# Sequence changes in a minibinder against 5-formyltetrahydrofolate cyclo-ligase

The target is 5-formyltetrahydrofolate cyclo-ligase from Eubacteriales, an enzyme of folate metabolism. Its site combines loops rich in glycine and aromatic residues with short strands and charged helical surfaces.

Target sequence: MEQLSILVKSMEKKEIRKKVLDIRNRIPAEIRRQKSMEITDRVCKMSCFLRASSILIYRNFRSEVETGMLIEAGWEMGKEVFCPRVEGKEMEFYRVKIWEDFESGAYGIREPKAECPVFESQSDDKVLIVLPGAVFDKKRHRIGYGGGFYDRYLEQHPQMQTLAVCFEEQVMEEVPFALHDIRPAIIVTDQKCYE

Starting sequence of the 83-residue minibinder: NKKDYNLDEDEWMFLAALIKEVMKIFKEMGDDVKNDEESKKEVRKRLFERMRKLGFTEEEIGGFDLDEEAFDSLFNVVYDLMQ

The predicted pose of the binder on its target:
Amino acid sequence: MEQLSILVKSMEKKEIRKKVLDIRNRIPAEIRRQKSMEITDRVCKMSCFLRASSILIYRNFRSEVETGMLIEAGWEMGKEVFCPRVEGKEMEFYRVKIWEDFESGAYGIREPKAECPVFESQSDDKVLIVLPGAVFDKKRHRIGYGGGFYDRYLEQHPQMQTLAVCFEEQVMEEVPFALHDIRPAIIVTDQKCYE
Amino acid sequence: NKKDYNLDEDEWMFLAALIKEVMKIFKEMGDDVKNDEESKKEVRKRLFERMRKLGFTEEEIGGFDLDEEAFDSLFNVVYDLMQ
């Protein structure tokens, strides 16, 4: 029964993810950009962002919340900014100081160049990780993208302050979750913050 | 260039992994890689072997739906990038 229950929950997550991502994809690009500006403004004013000396942040892909302005804000405030690069089944965060530190890949994938320094935890835990996600609920449960890259990364970094960004349309009343799933400490949308 | 246009975002990290492994295979094969069926069959075989060695499960590999047409598209994209 436990194995069947786990399988059914996984299939339910996949269906919810597809439906919500379809909704996000149908938001006009101009509106997504405006909403991303609103999200950036909210995040930049939050104490967790202001206090952080290091920002680990995704580079947006397809219809995700755009992160370019938030990355620039981090640079302007003198923060160290790191973005993900994938190798094999693992993800690491690499330091980016200028836009030219990114390389363009196939399908619009943008990653820091392999020469960029890899993020290494310091004794000063003023680190904020800004997460993407497919679906969230009002109690901050998260359905990720299914590959487990962020889940595996955060298992090795349980002390990091977590903030997720998404459009309000990606927030459901309730989503299925497991106790070991990532639950961001904060979710910021174009409409409000969930804490 | 309209291949896999309904990819969800979890597929970009998996897709990035696939692209990088195919590029490594092309480098290993060197001038032997041609845009023909023999090269495609060999690259596809090596790709699956590499993904398994990296620890990807058969469900993860199959879940990308990397059928013959999707693989042909992936091959062609990487082939054009490396010319």
């Amino acid at each position: 029964m436990e194995q069947l229950s786990i399988l059914v929950k996984s299939m339910e997550k996949k269906e919810i993810r597809k439906k919500v991502l379809d909704i996000r994809n149908r938001i006009p690009a101009e509106i997504r950009r405006q909403k991303s500006m609103e999200i950036t403004d909210r995040v930049c004013k939050m104490s967790c962002f202001l206090r952080a000396s290091s920002i680990l942040i995704y580079r947006n892909f397809r219809s995700e919340v755009e992160t370019g302005m938030l990355i620039e804000a981090g640079w302007e405030m003198g923060k160290e900014v790191f973005c993900p690069r994938v190798e094999g089944k693992e993800m690491e965060f690499y330091r980016v100081k200028i836009w030219e530190d990114f390389e363009s890949g196939a399908y619009g994938i943008r990653e820091p160049k392999a020469e960029c320094p890899v993020f290494e935890s310091q004794s000063d835990d003023k680190v904020l990780i800004v997460l993407p996600g497919a679906v969230f609920d009002k109690k901050r449960h998260r359905i990720g993208y299914g590959g487990g890259f962020y889940d595996r990364y955060l298992e090795q970094h349980p002390q990091m302050q977590t903030l997720a960004v998404c459009f309000e349309e990606q927030v459901m009343e309730e989503v299925p979750f497991a106790l070991h799933d990532i639950r961001p400490a904060i979710i910021v949308t174009d409409q409000k913050c969930y804490e | 260039n309209k291949k896999d246009y309904n990819l969800d975002e979890d597929e970009w990290m998996f897709l990035a992994a696939l692209i990088k492994e195919v590029m490594k295979i092309f480098k290993e094969m060197g001038d032997d890689v041609k845009n023909d069926e023999e090269s495609k069959k060999e690259v596809r075989k090596r790709l699956f072997e590499r993904m398994r060695k990296l620890g990807f499960t058969e469900e993860e590999i199959g879940g990308f739906d990397l059928d013959e047409e999707a693989f042909d598209s992936l091959f062609n994209v990487v082939y054009d990038l490396m010319q």

All structures and binding effects described here are computed rather than measured. Each round is compared with the parent sequence, meaning the best design up to that point.

## Round 1: M13V

M13V is likely neutral for binding relative to the parent sequence. In binder helix 1, methionine lies against target V86, M91, F149 and Y150. The shorter valine keeps target F149 and picks up P84, while binder E11 takes over the contact with target Y150. This repacking may offset the lost bulk. The change is not kept.

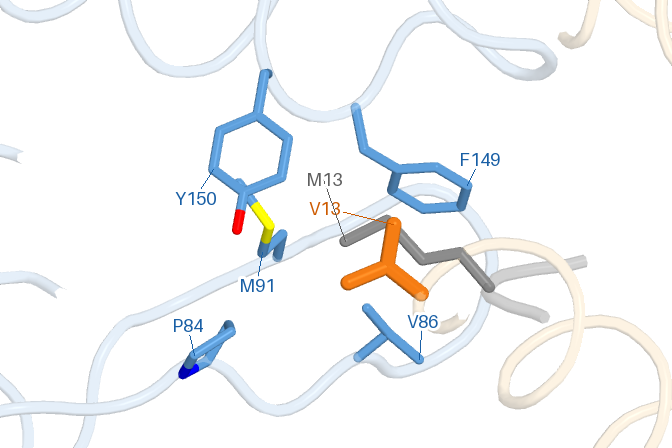
Binder M13V with target P84, V86, M91, F149 and Y150, showing the old side chain in gray, the new one in orange and target residues in blue. Each close-up shows one of several predicted models, with close polar atoms joined by dashes; the discussion ignores those that don't recur across predictions.

## Round 2: F14P

The predicted outcome of F14P is a gain in binding. Phenylalanine, near the start of binder helix 1, only grazes target F149, whereas proline sits against target Y145 and G146. Binder A17 and F56 also reach target F149, although some contacts elsewhere lapse. Proline is often tolerated in a helix's first turn, and its compact ring may let this target loop approach more closely. F14P is carried forward.

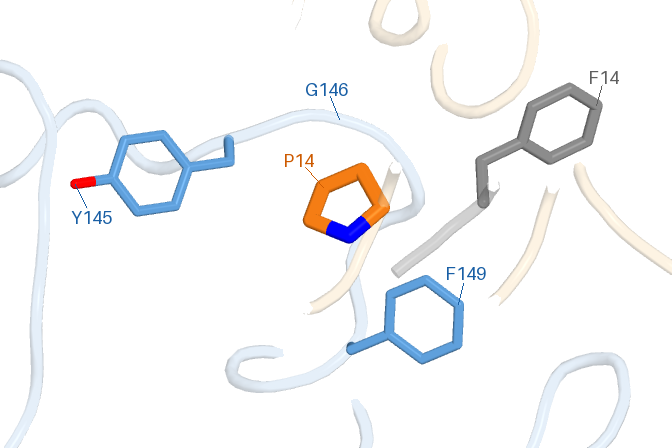
Binder F14P with target Y145, G146 and F149.

## Round 3: K20M

The computed binding verdict for K20M is a large decline. In binder helix 1, lysine forms a salt bridge with target E111 and a hydrogen bond to the target V86 backbone, despite the nearby positive charge of target R85. Methionine lacks the amino group these bonds require, which may explain why the variant cannot be placed reliably on the target. Binder K20 stays.

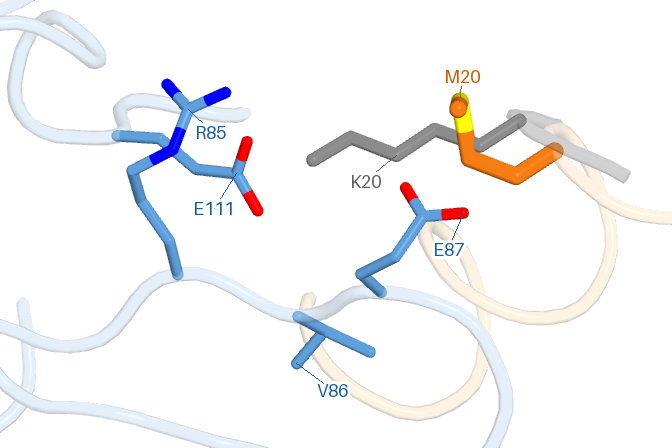
Binder K20M with target R85, V86, E87 and E111.

## Round 4: F56S and G63Y

With F56S and G63Y, predicted binding comes out weaker than for the parent sequence. Binder loop residue F56 rests on target G88, K89, G147 and F149, and the backbone of binder G63, in helix 3, hydrogen-bonds to target R17. The variant has no dependable bound arrangement. Lost aromatic packing or crowding by tyrosine could be responsible, and neither change is kept.

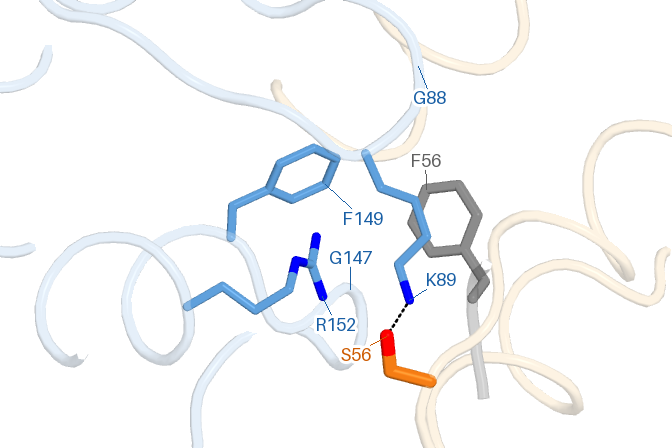
Binder F56S with target G88, K89, G147, F149 and R152.

## Round 5: D10Y and E11S

Together, D10Y and E11S are likely beneficial for binding. Both lie in the loop before binder helix 1. Tyrosine gives up the aspartate's contacts with target L21 and N25 and only brushes F61 and Y145. Serine hydrogen-bonds to target E64 and settles against Y145, which glutamate scarcely reaches. Binder D8 also gains a salt bridge to target R62.

A small neutral hydroxyl plausibly suits target E64 better than another acid, but the two changes are not tested separately. Both are carried forward.

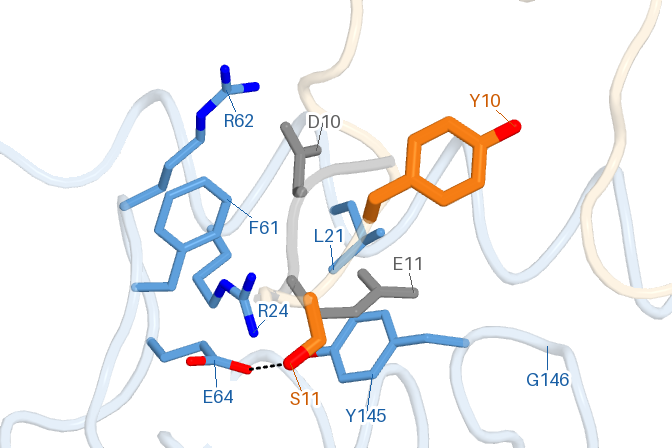
Binder D10Y and E11S with target L21, F61, R62, E64 and Y145 among the residues drawn.

## Round 6: K24Y and E60Q

The modelled outcome of K24Y with E60Q is a loss of binding. In binder helix 1, tyrosine replaces the lysine's salt bridge to target E87 with a hydrogen bond and packing. In helix 3, glutamine loses the glutamate's salt bridge to target R152 and its close fit against G147 and G148. Either missing charge pair could explain the loss, and the parent sequence stands.

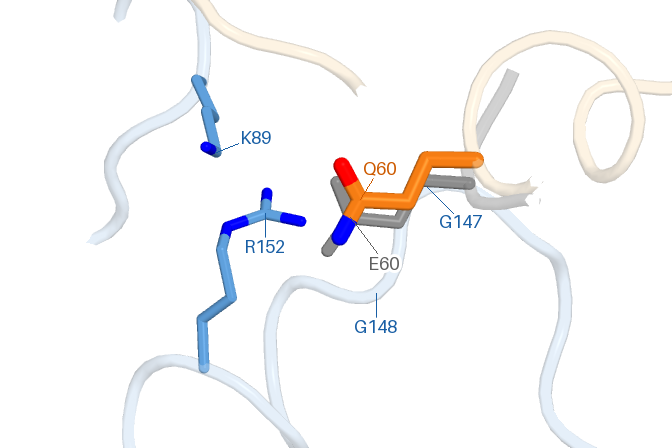
Binder E60Q with target K89, G147, G148 and R152.

## Round 7: I19V

The verdict for I19V is that predicted binding holds steady. Isoleucine in binder helix 1 makes only glancing contact with target Y107 and I109, and valine still skims I109. The removed carbon apparently contributes little. The change is not kept.

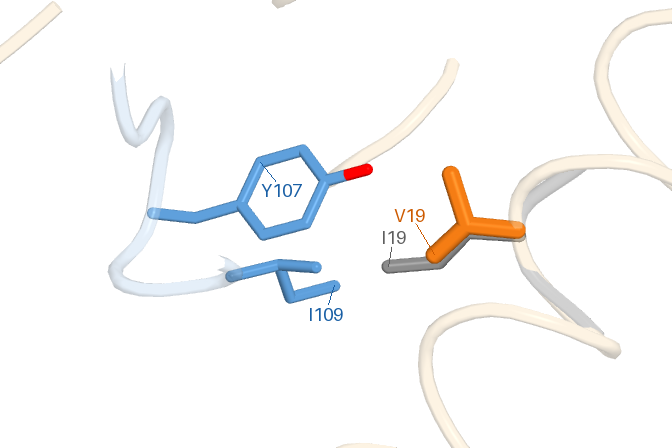
Binder I19V with target Y107 and I109.

## Round 8: G55Q and E60Q

With G55Q and E60Q, computed binding comes out far weaker. Binder loop position 55 keeps its backbone hydrogen bond to target K89. Binder Q60 still meets target G147 but loses G148 and the R152 salt bridge. The recurring loss points toward the charge at position 60, although replacing glycine may also strain the loop. Both changes are dropped.

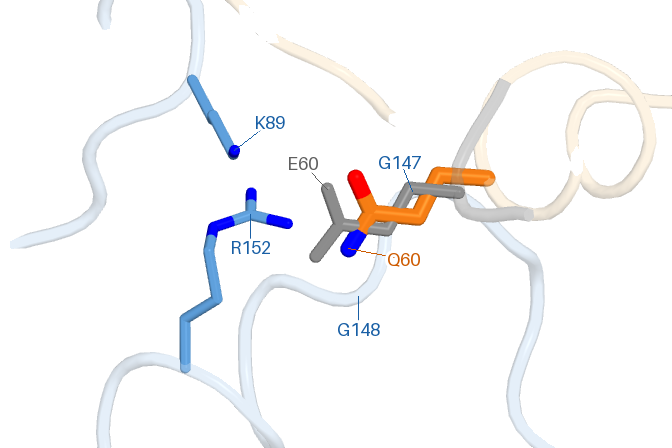
Binder E60Q beside target K89, G147, G148 and R152.

## Round 9: D8A

D8A is likely neutral for binding. Alanine in this binder loop loses the salt bridge to target R62 and finds no lasting contact, and binder L7 leaves target Y107. Salt bridges on flexible loops often contribute little, which may be the case here. Binder D8 stays.

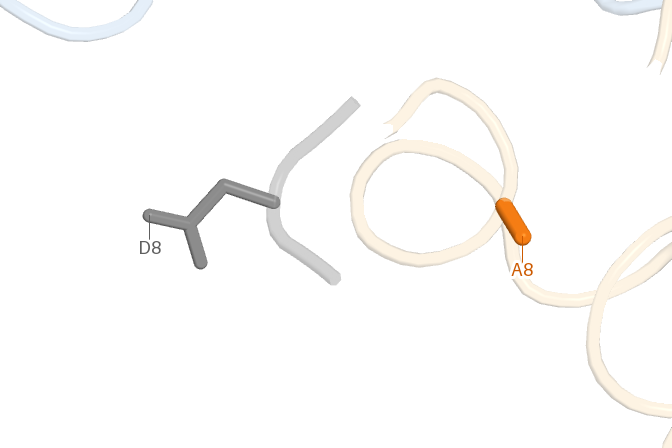
Binder D8A, with the old binder laid onto the new pose and no target residue close enough to draw.

## Round 10: Y5F and L54D

The expected outcome of Y5F with L54D is a loss of binding. Binder loop residue Y5 lightly touches target Y107, while phenylalanine has no stable partner. In binder helix 2, leucine covers target G88, but aspartate only grazes G88 and K89. Lost nonpolar packing is a plausible cause, though it is not isolated. Neither change is kept.

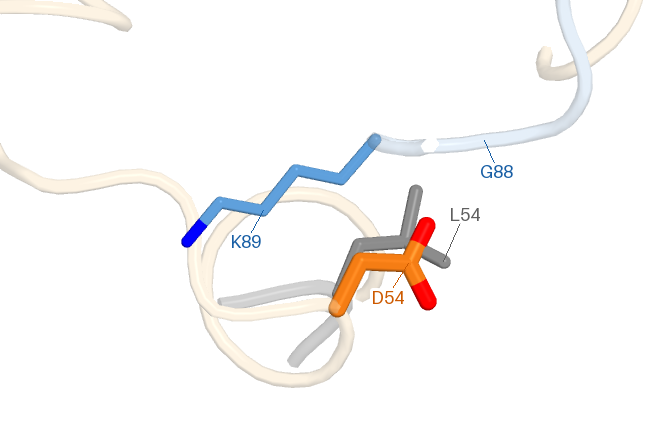
Binder L54D with target G88 and K89.

## Round 11: E59Q

The computed binding verdict for E59Q is no real change. Neither glutamate nor glutamine at this position in binder helix 3 holds a persistent target contact in this comparison, which fits the outcome. The parent sequence stands.

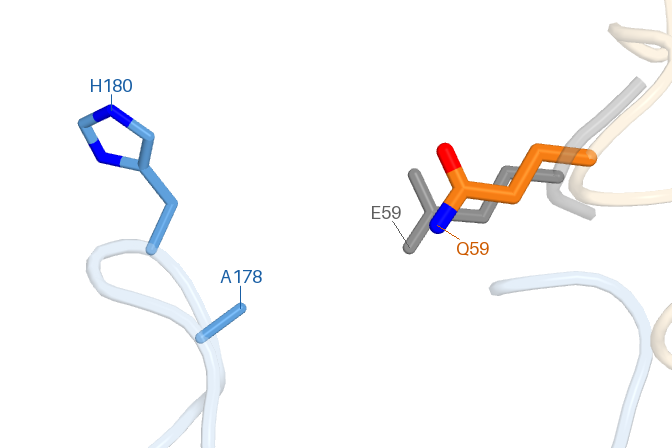
Binder E59Q with target A178 and H180.

## Round 12: L7E and E60D

With L7E and E60D, modelled binding comes out weaker. Binder loop residue L7 lies against target Y107, whereas glutamate merely brushes target R62. Binder D60 keeps the salt bridge to target R152 and forms a backbone hydrogen bond with G147, but no longer covers G148. Hydrogen bonds from binder S11 to target E64 and from binder G55 to target K89 also disappear. Preserving the charge at position 60 is thus not enough to protect this pair, and both changes are dropped.

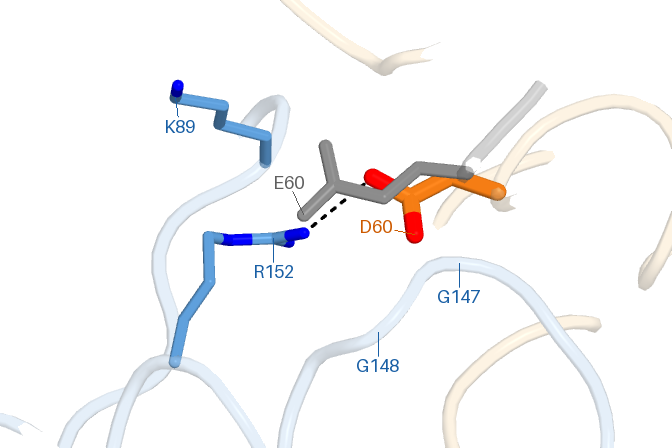
Binder E60D with target K89, G147, G148 and R152.

## Round 13: F56Y and G63Q

F56Y and G63Q together are likely detrimental to binding. Tyrosine hydrogen-bonds to the target G88 backbone but loses the phenylalanine's contact with target F149. Glutamine adds hydrogen bonds to target S10 and R17, while binder E60 trades packing on target G147 for a salt bridge to K89. The new polar bonds may not repay the lost packing and the cost of shedding water. Neither change is kept.

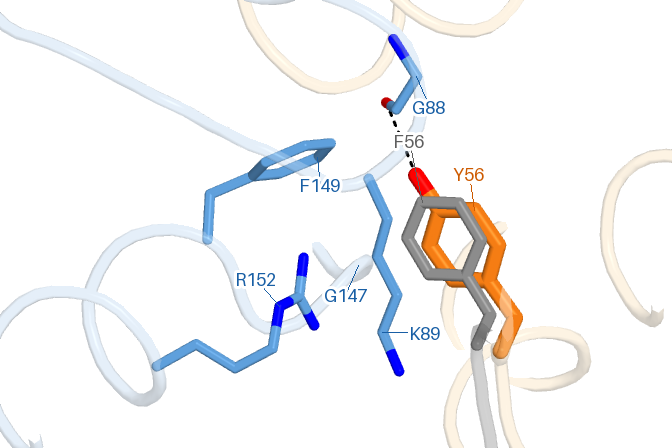
Binder F56Y with target G88, K89, G147, F149 and R152.

## Round 14: W12N

The predicted outcome of W12N is a large gain in binding. Tryptophan in binder helix 1 contacts target F61, P84, I109 and E111 and hydrogen-bonds to the R59 backbone. Asparagine keeps target I109 and bonds to the R110 backbone instead, while binder M13 shifts from target F149 to R85 and E111.

A small amide may fit this stretch of backbone with less strain than an indole ring, although the contacts alone do not explain the size of the gain. W12N is carried forward.

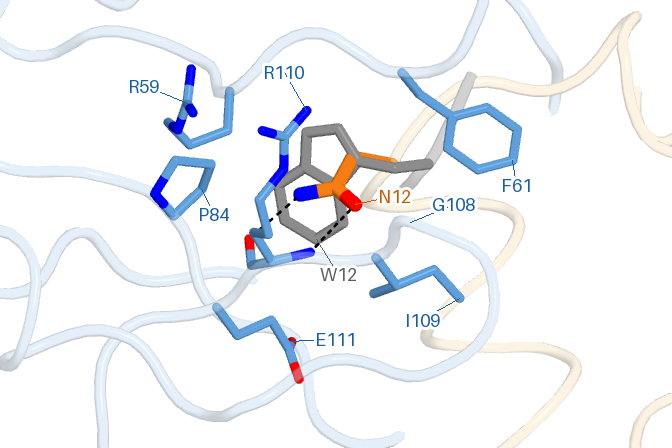
Binder W12N with target R59, F61, P84, G108, I109, R110 and E111.

## Round 15: Y10K and F56V

The modelled binding verdict for Y10K with F56V is a steep decline. In the parent sequence, binder Y10 only skims target F61 and Y145, while binder F56 spans target G88, K89, G147 and F149. The variant yields no trustworthy complex. Valine is probably too short to replace the ring, though the added lysine may also contribute. Both changes are dropped.

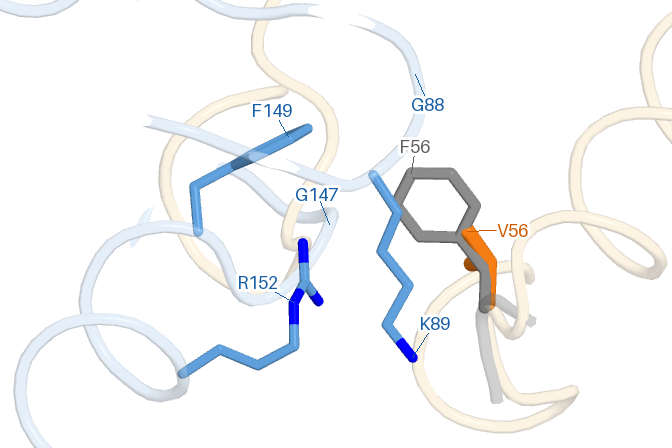
Binder F56V, laid onto the earlier design's pose, with target G88, K89, G147, F149 and R152.

## Round 16: E9G and M13V

With E9G and M13V, predicted binding comes out stronger. Glycine loosens the binder loop's contact with target L21. Valine keeps target P84, V86 and M91 and exchanges the charged R85 and E111 for nonpolar F149. Binder Y5, L7 and Y10 gain packing on target Y107, R62 and F61, respectively.

M13V alone is neutral in round 1, so the gain may reflect glycine's flexibility, valine's altered neighbours, or both. The pair is carried forward.

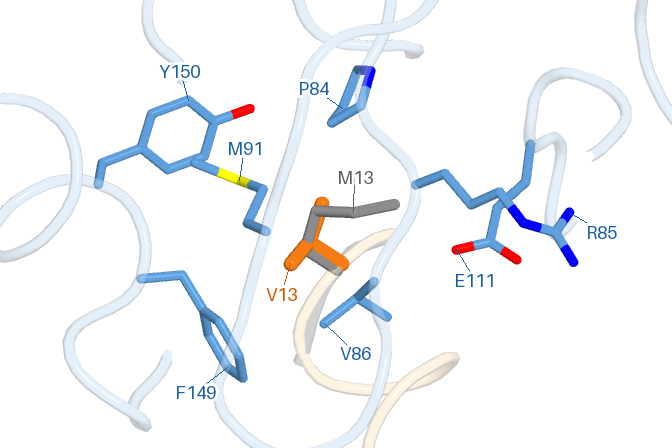
Binder M13V with target P84, R85, V86, M91, E111, F149 and Y150.

## Round 17: Y10F

Y10F is likely neutral for binding. Tyrosine in the binder loop rests against target F61, while phenylalanine touches F61 and Y145 only lightly, and binder D65 gains a salt bridge to target K18. The hydroxyl appears dispensable, but the parent sequence stands.

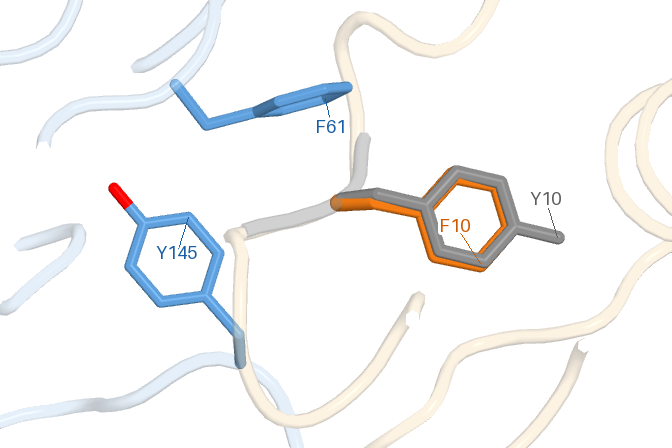
Binder Y10F with target F61 and Y145.

## Round 18: Y10E and E21M

The computed outcome of Y10E with E21M is a loss of binding. Glutamate loses the tyrosine's packing on target F61, and binder L7 withdraws from target F61 and R62. In binder helix 1, methionine removes a like charge near target E87 but makes no lasting contact. Looser loop packing may outweigh any relief of repulsion. Neither change is kept.

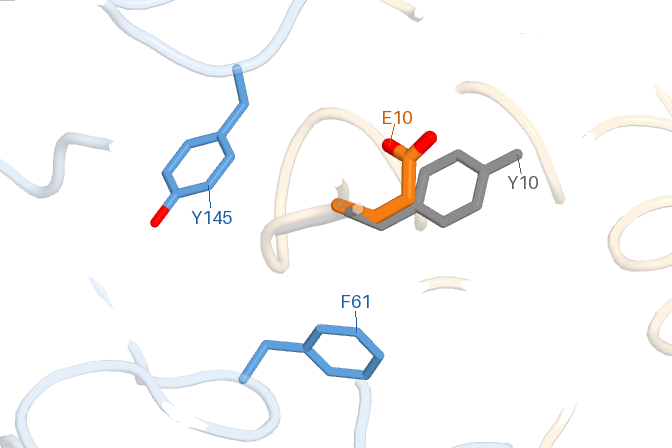
Binder Y10E with target F61 and Y145.

## The final design

The best design is the round 16 variant, which carries E9G, D10Y, E11S, W12N, M13V and F14P. Its predicted binding is far better than that of the starting sequence, and its interface is modelled with confidence.

Final sequence: NKKDYNLDGYSNVPLAALIKEVMKIFKEMGDDVKNDEESKKEVRKRLFERMRKLGFTEEEIGGFDLDEEAFDSLFNVVYDLMQ

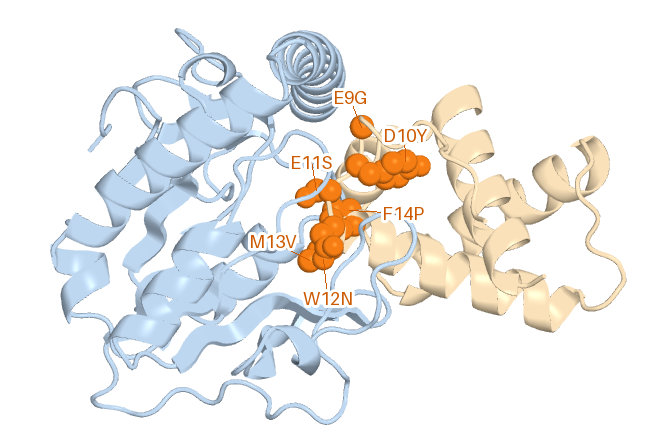
The final complex, with the target in pale blue, the binder in pale orange and side chains that differ from the start as orange spheres.

## What the target wants from a binder

The predictions favor compact side chains around the start of binder helix 1. The clearest cases are N12, which bonds to the target R110 backbone, and P14, which lies against target Y145 and F149. Paired changes also support binder G9, a hydroxyl at 11 facing target E64, and valine at 13 against target P84, V86, M91 and F149. At binder position 10, tyrosine and phenylalanine serve about equally.

Elsewhere, the predictions favor keeping binder K20 against target E111 and the V86 backbone. With less certainty, because the evidence comes from paired changes, they favor binder F56 across target G88, K89, G147 and F149, binder E60 and K24 opposite target R152 and E87, leucines at binder positions 7 and 54, and glycines at 55 and 63.

They disfavor neutralizing the charges at binder positions 20 and 60, placing acids at those leucine positions, and shrinking or hydroxylating the ring at 56. Extra bulk or added hydrogen bonds do not by themselves improve predicted binding at this site.